# A minibinder against a ParE-like toxin domain-containing protein

Target, a ParE-like toxin domain-containing protein from Nitrospirota: MTEIYTTATFDELFLELPKKIQTKAEEKTKLFKENPFNPILRTEKLHPRGYDVWSFRVDVHYRIVFKFTGKNTVEFRFIGHHNQIYDYNIFRE

Starting binder: SSDTITYYINGDSRSRNRIRAGTLSVYLALEDAKDRGKRHVIFALELLTPEERAFYERIEPRVQELVAKAEADGLEVTIIDLSR

Predicted structure:
Amino acid sequence: MTEIYTTATFDELFLELPKKIQTKAEEKTKLFKENPFNPILRTEKLHPRGYDVWSFRVDVHYRIVFKFTGKNTVEFRFIGHHNQIYDYNIFRE
Amino acid sequence: SSDTITYYINGDSRSRNRIRAGTLSVYLALEDAKDRGKRHVIFALELLTPEERAFYERIEPRVQELVAKAEADGLEVTIIDLSR
Repeated sequence: MTEIYTTATFDELFLELPKKIQTKAEEKTKLFKENPFNPILRTEKLHPRGYDVWSFRVDVHYRIVFKFTGKNTVEFRFIGHHNQIYDYNIFRE
Repeated sequence: SSDTITYYINGDSRSRNRIRAGTLSVYLALEDAKDRGKRHVIFALELLTPEERAFYERIEPRVQELVAKAEADGLEVTIIDLSR
């Protein structure tokens, strides 16, 4: 079972989402805790691949971007529309 | 107690159930408590800076909605502000 931590940026982005999307994100995150690679989530590594940063789908338009920080630990760094992912500092070390 | 779980919101990173003051983190804590069979959840707020307090105040309406849903599911939720 995966432990999930969030950044301040993620928390602010989450608050700004439509409530319907917040609810979907909560549901998908429960699936993620059970298995980050559940096929429904479409989990993928982002480019540039050397930063080891990943995303999964909340729905067709919305993504959560995360990084593995330990064996069973992840840090959520961004949530929002997929075309806005690179507007944020998701690759910071 | 085996019936009660406490989550510490922000504050010191010592070995307690520490979570961020964020809507998703509160949701996940409530779901974790239900999955563990707890009946009483305590959120202990350690809002040590004006910035932390201001942000909690922005999310507090949503936190109250999450609490109401959890209480409808049979949980008893108590919020205690340790920083006051």

All structures and binding changes described here come from computation, and none has been observed in an experiment.

## Helix 1 and the loop before it

Leu24Tyr, in binder helix 1, is predicted to bind far worse than the starting design, which remains the incumbent, or best design so far. Leucine nestles against target Phe10, Phe14, Glu26, Thr29 and Phe76, while the tyrosine variant has no reliable placement on the target. A rigid ring with a hydroxyl may be too large and polar for this mostly aromatic pocket.

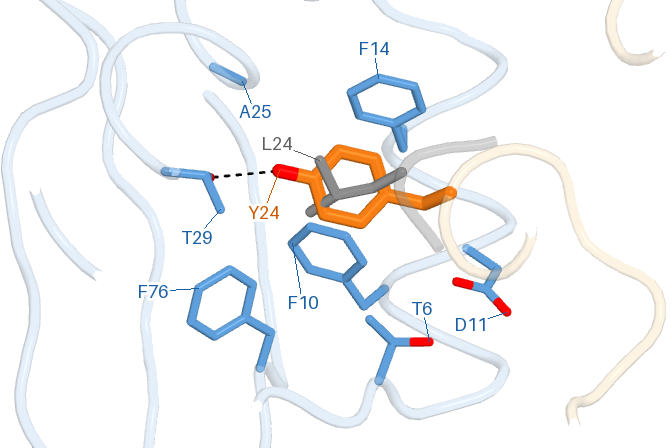
Leu24Tyr near target Phe10, Phe14, Thr29 and Phe76, with the old side chain gray, the new one orange and target residues blue. These views use one predicted model apiece and draw its polar contacts as dashes; the text goes by what most predictions agree on, which may be fewer bonds.

With Arg20Tyr, Tyr27Asn and Arg58Trp together, predicted affinity falls sharply. In the incumbent, loop residue Arg20 lies along target Thr6 to Ala8, hydrogen-bonds to the Thr6 backbone and forms a salt bridge with target Asp11. Binder Tyr27 rests on target Glu26, and Arg58 of helix 2 on target Leu15. The variant's complex is too uncertain to show which loss matters.

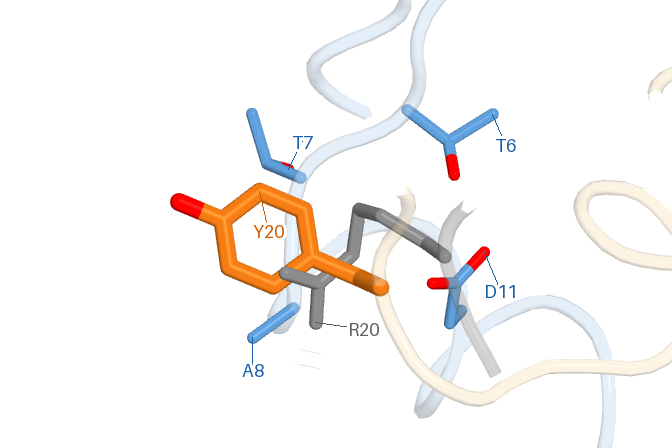
Arg20Tyr beside target Thr6, Thr7, Ala8 and Asp11.

Asp35Asn, in helix 1, ranks higher and becomes the incumbent. The aspartate has no lasting contact with the target, and the asparagine only grazes target Met1. Removing a negative charge may help, but so faint a contact does not explain the gain.

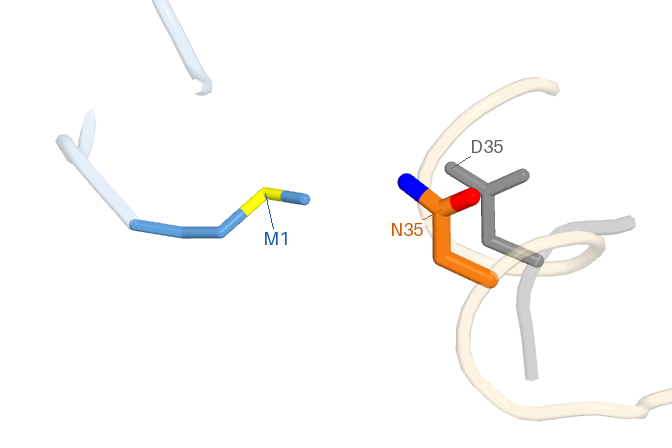
Asp35Asn beside target Met1.

Leu24Arg is computed to be strongly unfavorable and is set aside. Leucine's fit among the target phenylalanines gives way to a complex that cannot be modelled with confidence. Burying a charge without a partner is costly, which probably makes arginine a poor match here.

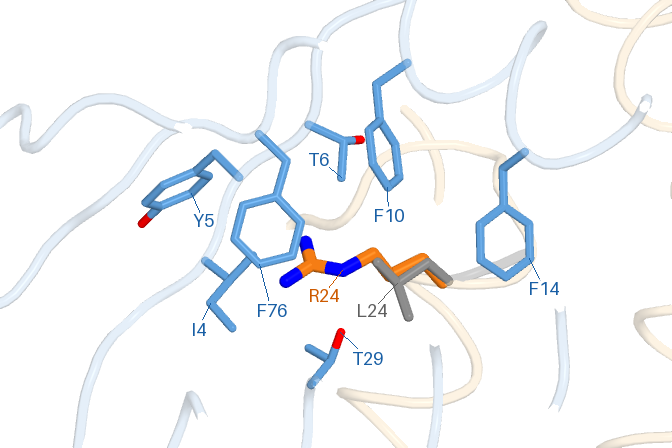
Leu24Arg, overlaid on the earlier design's pose, near target Phe10, Phe14, Thr29 and Phe76.

Arg20Tyr on its own lowers predicted affinity, so arginine stays. Tyrosine lies against target Tyr5 and Thr6 but gives up the Ala8 contact, the Thr6 backbone hydrogen bond and the Asp11 salt bridge. The ring's packing apparently cannot replace arginine's mix of interactions. The drop is milder than in the triple variant, suggesting that Tyr27Asn, Arg58Trp or both added to that loss.

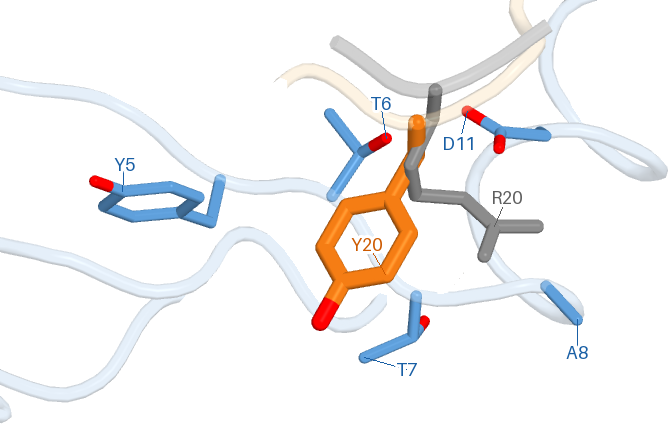
Arg20Tyr among target Tyr5, Thr6, Ala8 and Asp11.

Combining Leu24Phe, Asn35Leu and Arg58Met gives a variant that ranks far lower, with no dependable binding geometry. It replaces the pocket leucine, the asparagine near target Met1, and an arginine that now pairs with target Glu12 while covering Leu15. Crowding by the new ring and loss of the charge pair are both plausible causes, but they cannot be separated.

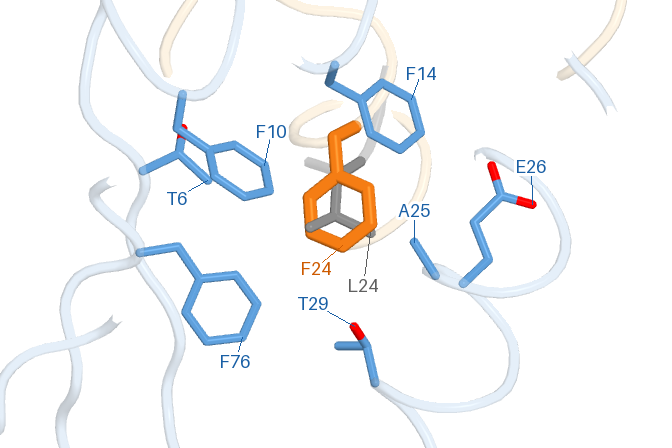
Leu24Phe near target Phe10, Phe14, Thr29 and Phe76.

Thr23Val, in helix 1, raises predicted affinity greatly and is carried forward. Both side chains sit against target Phe14 and have nearly the same shape, but valine has a methyl where threonine has a hydroxyl. A fully nonpolar surface likely suits the ring better and avoids stripping water from a polar group. The gain comes even though binder Arg20 loses its hydrogen bond to the target's Thr6 backbone.

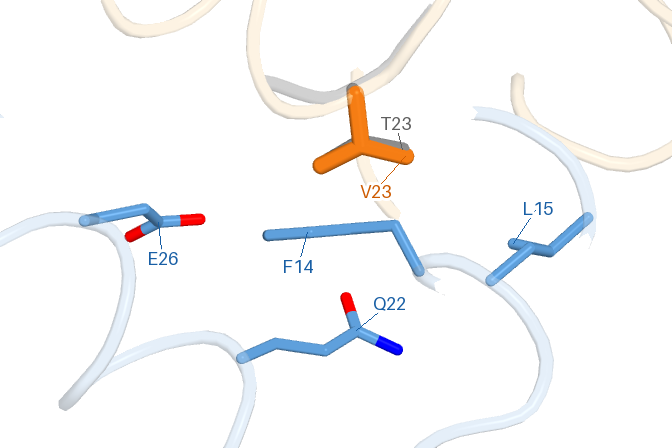
Thr23Val beside target Phe14, Leu15, Gln22 and Glu26.

## Side chains along the two helices

Arg62Lys, in helix 2, is predicted to bind much worse than the incumbent. Lysine keeps the hydrogen bond to target Gln22 but loses the salt bridge to target Glu26. Arginine's longer reach and broad guanidinium group probably let it serve both partners at once. Elsewhere, binder Arg20 regains its backbone hydrogen bond and Tyr27 meets target Lys30, without making up the difference.

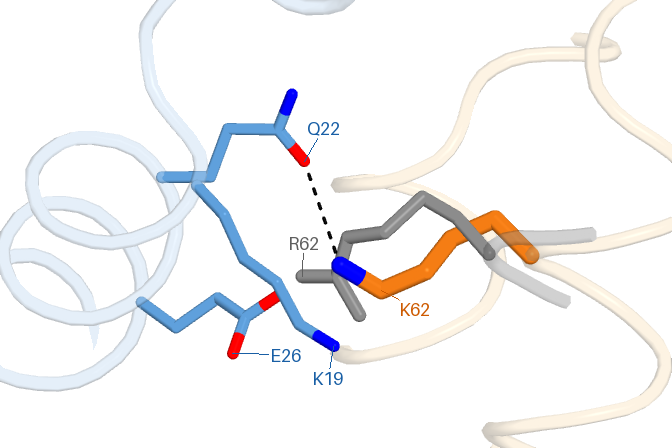
Arg62Lys near target Lys19, Gln22 and Glu26.

Glu31Ile, in helix 1, leaves predicted affinity essentially unchanged, and the incumbent keeps its glutamate. Isoleucine still leans on target Lys30 but cannot form glutamate's salt bridge with it. Either that charge pair contributes little, as is common where water competes, or nonpolar contact with the lysine's carbon chain offsets its loss.

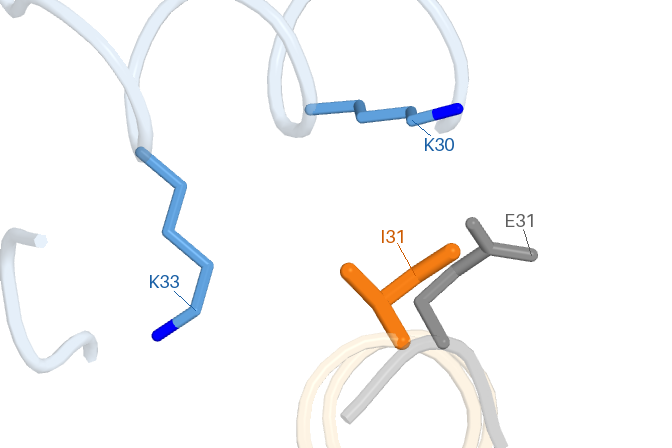
Glu31Ile near target Lys30 and Lys33.

Leu24Val ranks lower and is not kept. Valine still touches target Phe10 and Phe14 and picks up Thr6, but no longer reaches Glu26, Thr29 or Phe76. Binder Arg62 also ends up near the like-charged target Lys19. The shorter side chain seems to underfill the pocket, so nonpolar character alone appears insufficient.

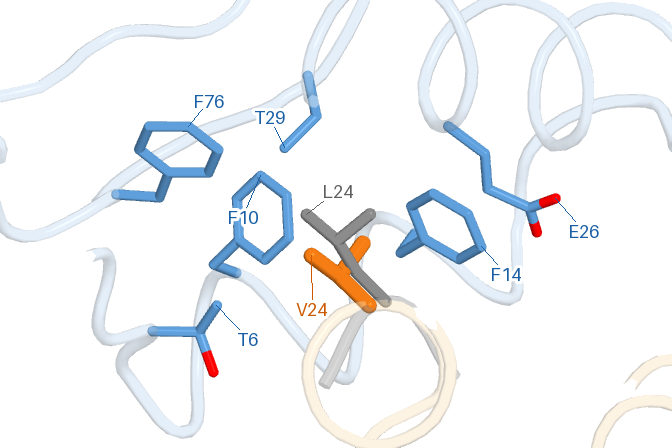
Leu24Val among target Thr6, Phe10, Phe14, Thr29 and Phe76.

Glu65Lys, in helix 2, is computed to be unfavorable, so glutamate remains. A salt bridge with target Lys19 becomes a close approach of positive charges, the likely cause of the decline. New hydrogen bonds from binder Arg20 and Ser25 to target Thr6, and contact between binder Tyr27 and target Lys30, do not compensate.

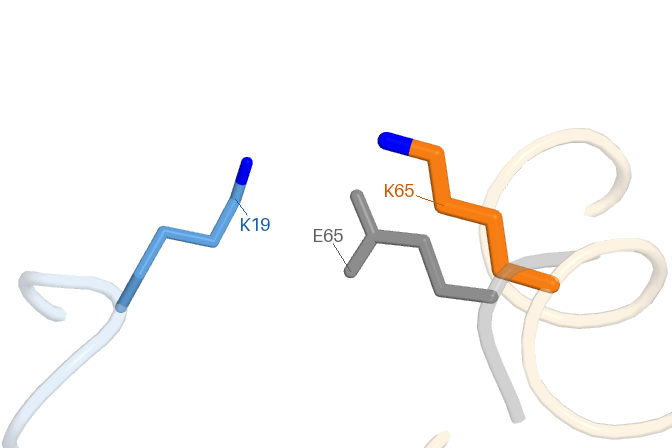
Glu65Lys beside target Lys19.

## The loop, the helices and the periphery

Arg20Met, Leu28Glu and Arg62Pro together send predicted affinity far below the incumbent's, and no trustworthy complex emerges. Both arginines lose the charge needed to pair with target Asp11 and Glu26. Glutamate puts a charge where binder Leu28 covers target Ile4 and Thr29, and proline may distort helix 2. Any of these could contribute.

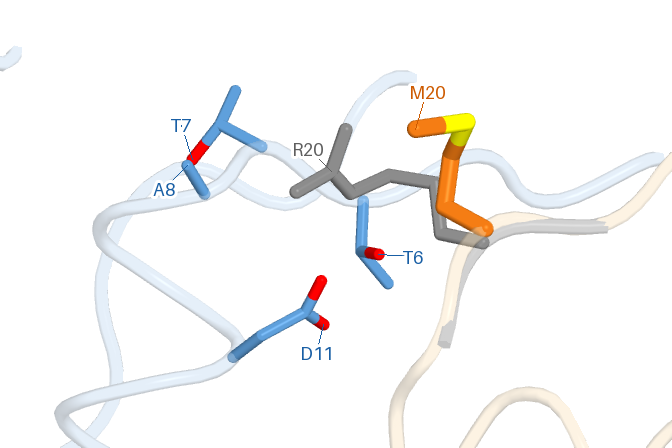
Arg20Met, overlaid on the earlier design's pose, near target Thr6, Ala8 and Asp11.

Arg20Lys is predicted to bind worse, leaving the incumbent in place. Lysine preserves the salt bridge to target Asp11 and even hydrogen-bonds to the target's Thr6 backbone, but loses arginine's packing on Thr6 and Ala8. Taken with the tyrosine result, this suggests that the position benefits from charge and arginine's flat contact surface together.

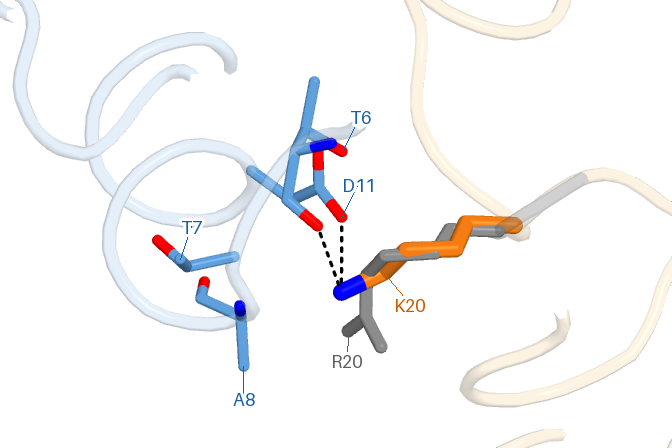
Arg20Lys beside target Thr6, Thr7, Ala8 and Asp11.

With Ile59Val, in helix 2, predicted affinity rises, and this variant takes over as incumbent. Valine contacts target Leu15 just as isoleucine does, with one carbon fewer. It may fit more comfortably, though the unchanged contact leaves the reason open.

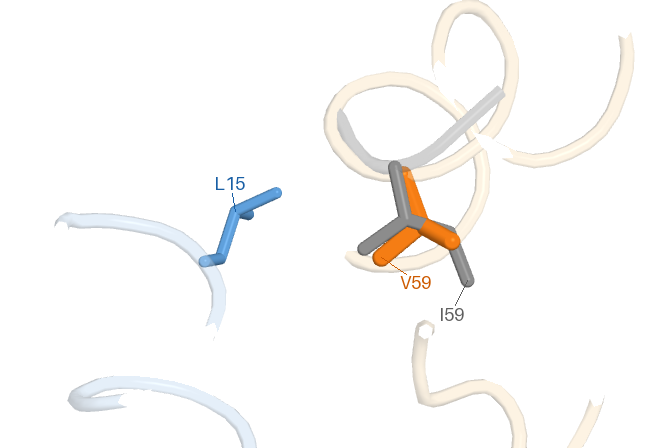
Ile59Val beside target Leu15.

The combination of Ile5Arg in strand 1, Ala21Pro in the loop and Arg36Ala in helix 1 ranks higher, and all three are kept. None of these positions holds a persistent target contact before or after. Binder Asp32, however, gains a salt bridge with target Lys33, while binder Arg20 slips off target Thr6. The effect looks indirect, perhaps through a stiffer loop or rearranged charges, and no single mutation can be credited.

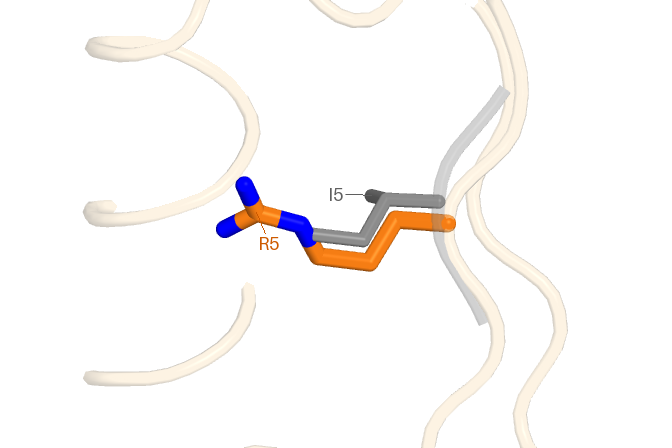
Ile5Arg, with no target residue near enough to be drawn.

Arg14Tyr, Arg20His and Leu24Glu, made together, are computed to be highly unfavorable and are dropped. In the incumbent, loop residues Arg14 and Arg20 pair with target Glu75 and Asp11, and Leu24 fills the aromatic pocket. The variant has no convincing placement. Burying a carboxylate and losing those charge pairs could each hurt, but their shares are unknown.

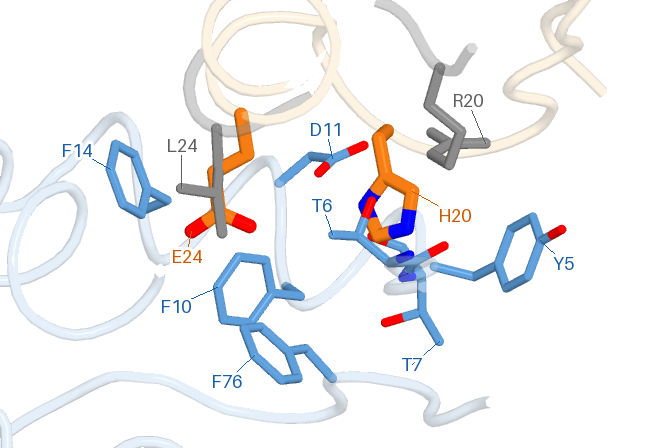
Leu24Glu and Arg20His, overlaid on the earlier design's pose, near target Thr6, Phe10, Asp11, Phe14 and Phe76.

## The whole interface

The best design carries Ile5Arg, Ala21Pro, Thr23Val, Asp35Asn, Arg36Ala and Ile59Val. It is predicted to bind far better than the starting design, with a confidently modelled interface.

Final binder: SSDTRTYYINGDSRSRNRIRPGVLSVYLALEDAKNAGKRHVIFALELLTPEERAFYERVEPRVQELVAKAEADGLEVTIIDLSR

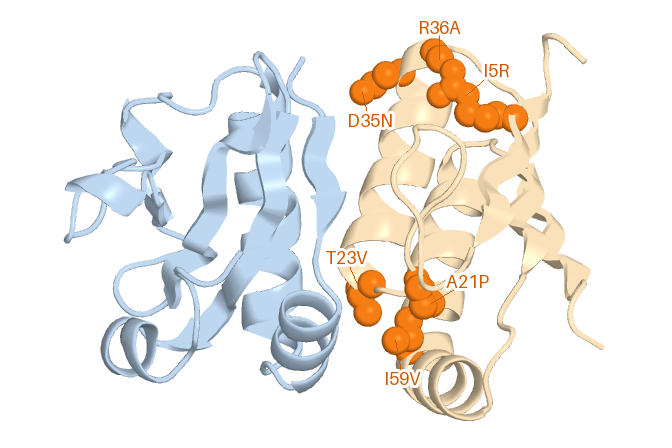
The final complex, with the target pale blue, the binder pale orange and side chains that differ from the start as orange spheres.

The predictions favor a closely fitted nonpolar center. Binder position 24 needs leucine's size and shape against target Phe10, Phe14 and Phe76. Valine is preferred over threonine at 23, facing target Phe14, and over isoleucine at 59, facing target Leu15. Binder Tyr27, Leu28, Phe55 and Arg58 extend the contact surface, though none is tested alone.

Around that center, the predictions favor arginine at 20 for target Asp11, arginine at 62 for target Gln22 and Glu26, and glutamate at 65 for target Lys19. Position 31 accepts glutamate or isoleucine, and 35 prefers asparagine to aspartate. Binder Arg14, Asp32 and Arg58 add modelled salt bridges whose individual worth is unknown.

The changes to avoid, by these predictions, are a bulky, charged or undersized residue at 24, lysine in place of arginine at 20 or 62, tyrosine at 20, and a positive charge at 65 facing target Lys19.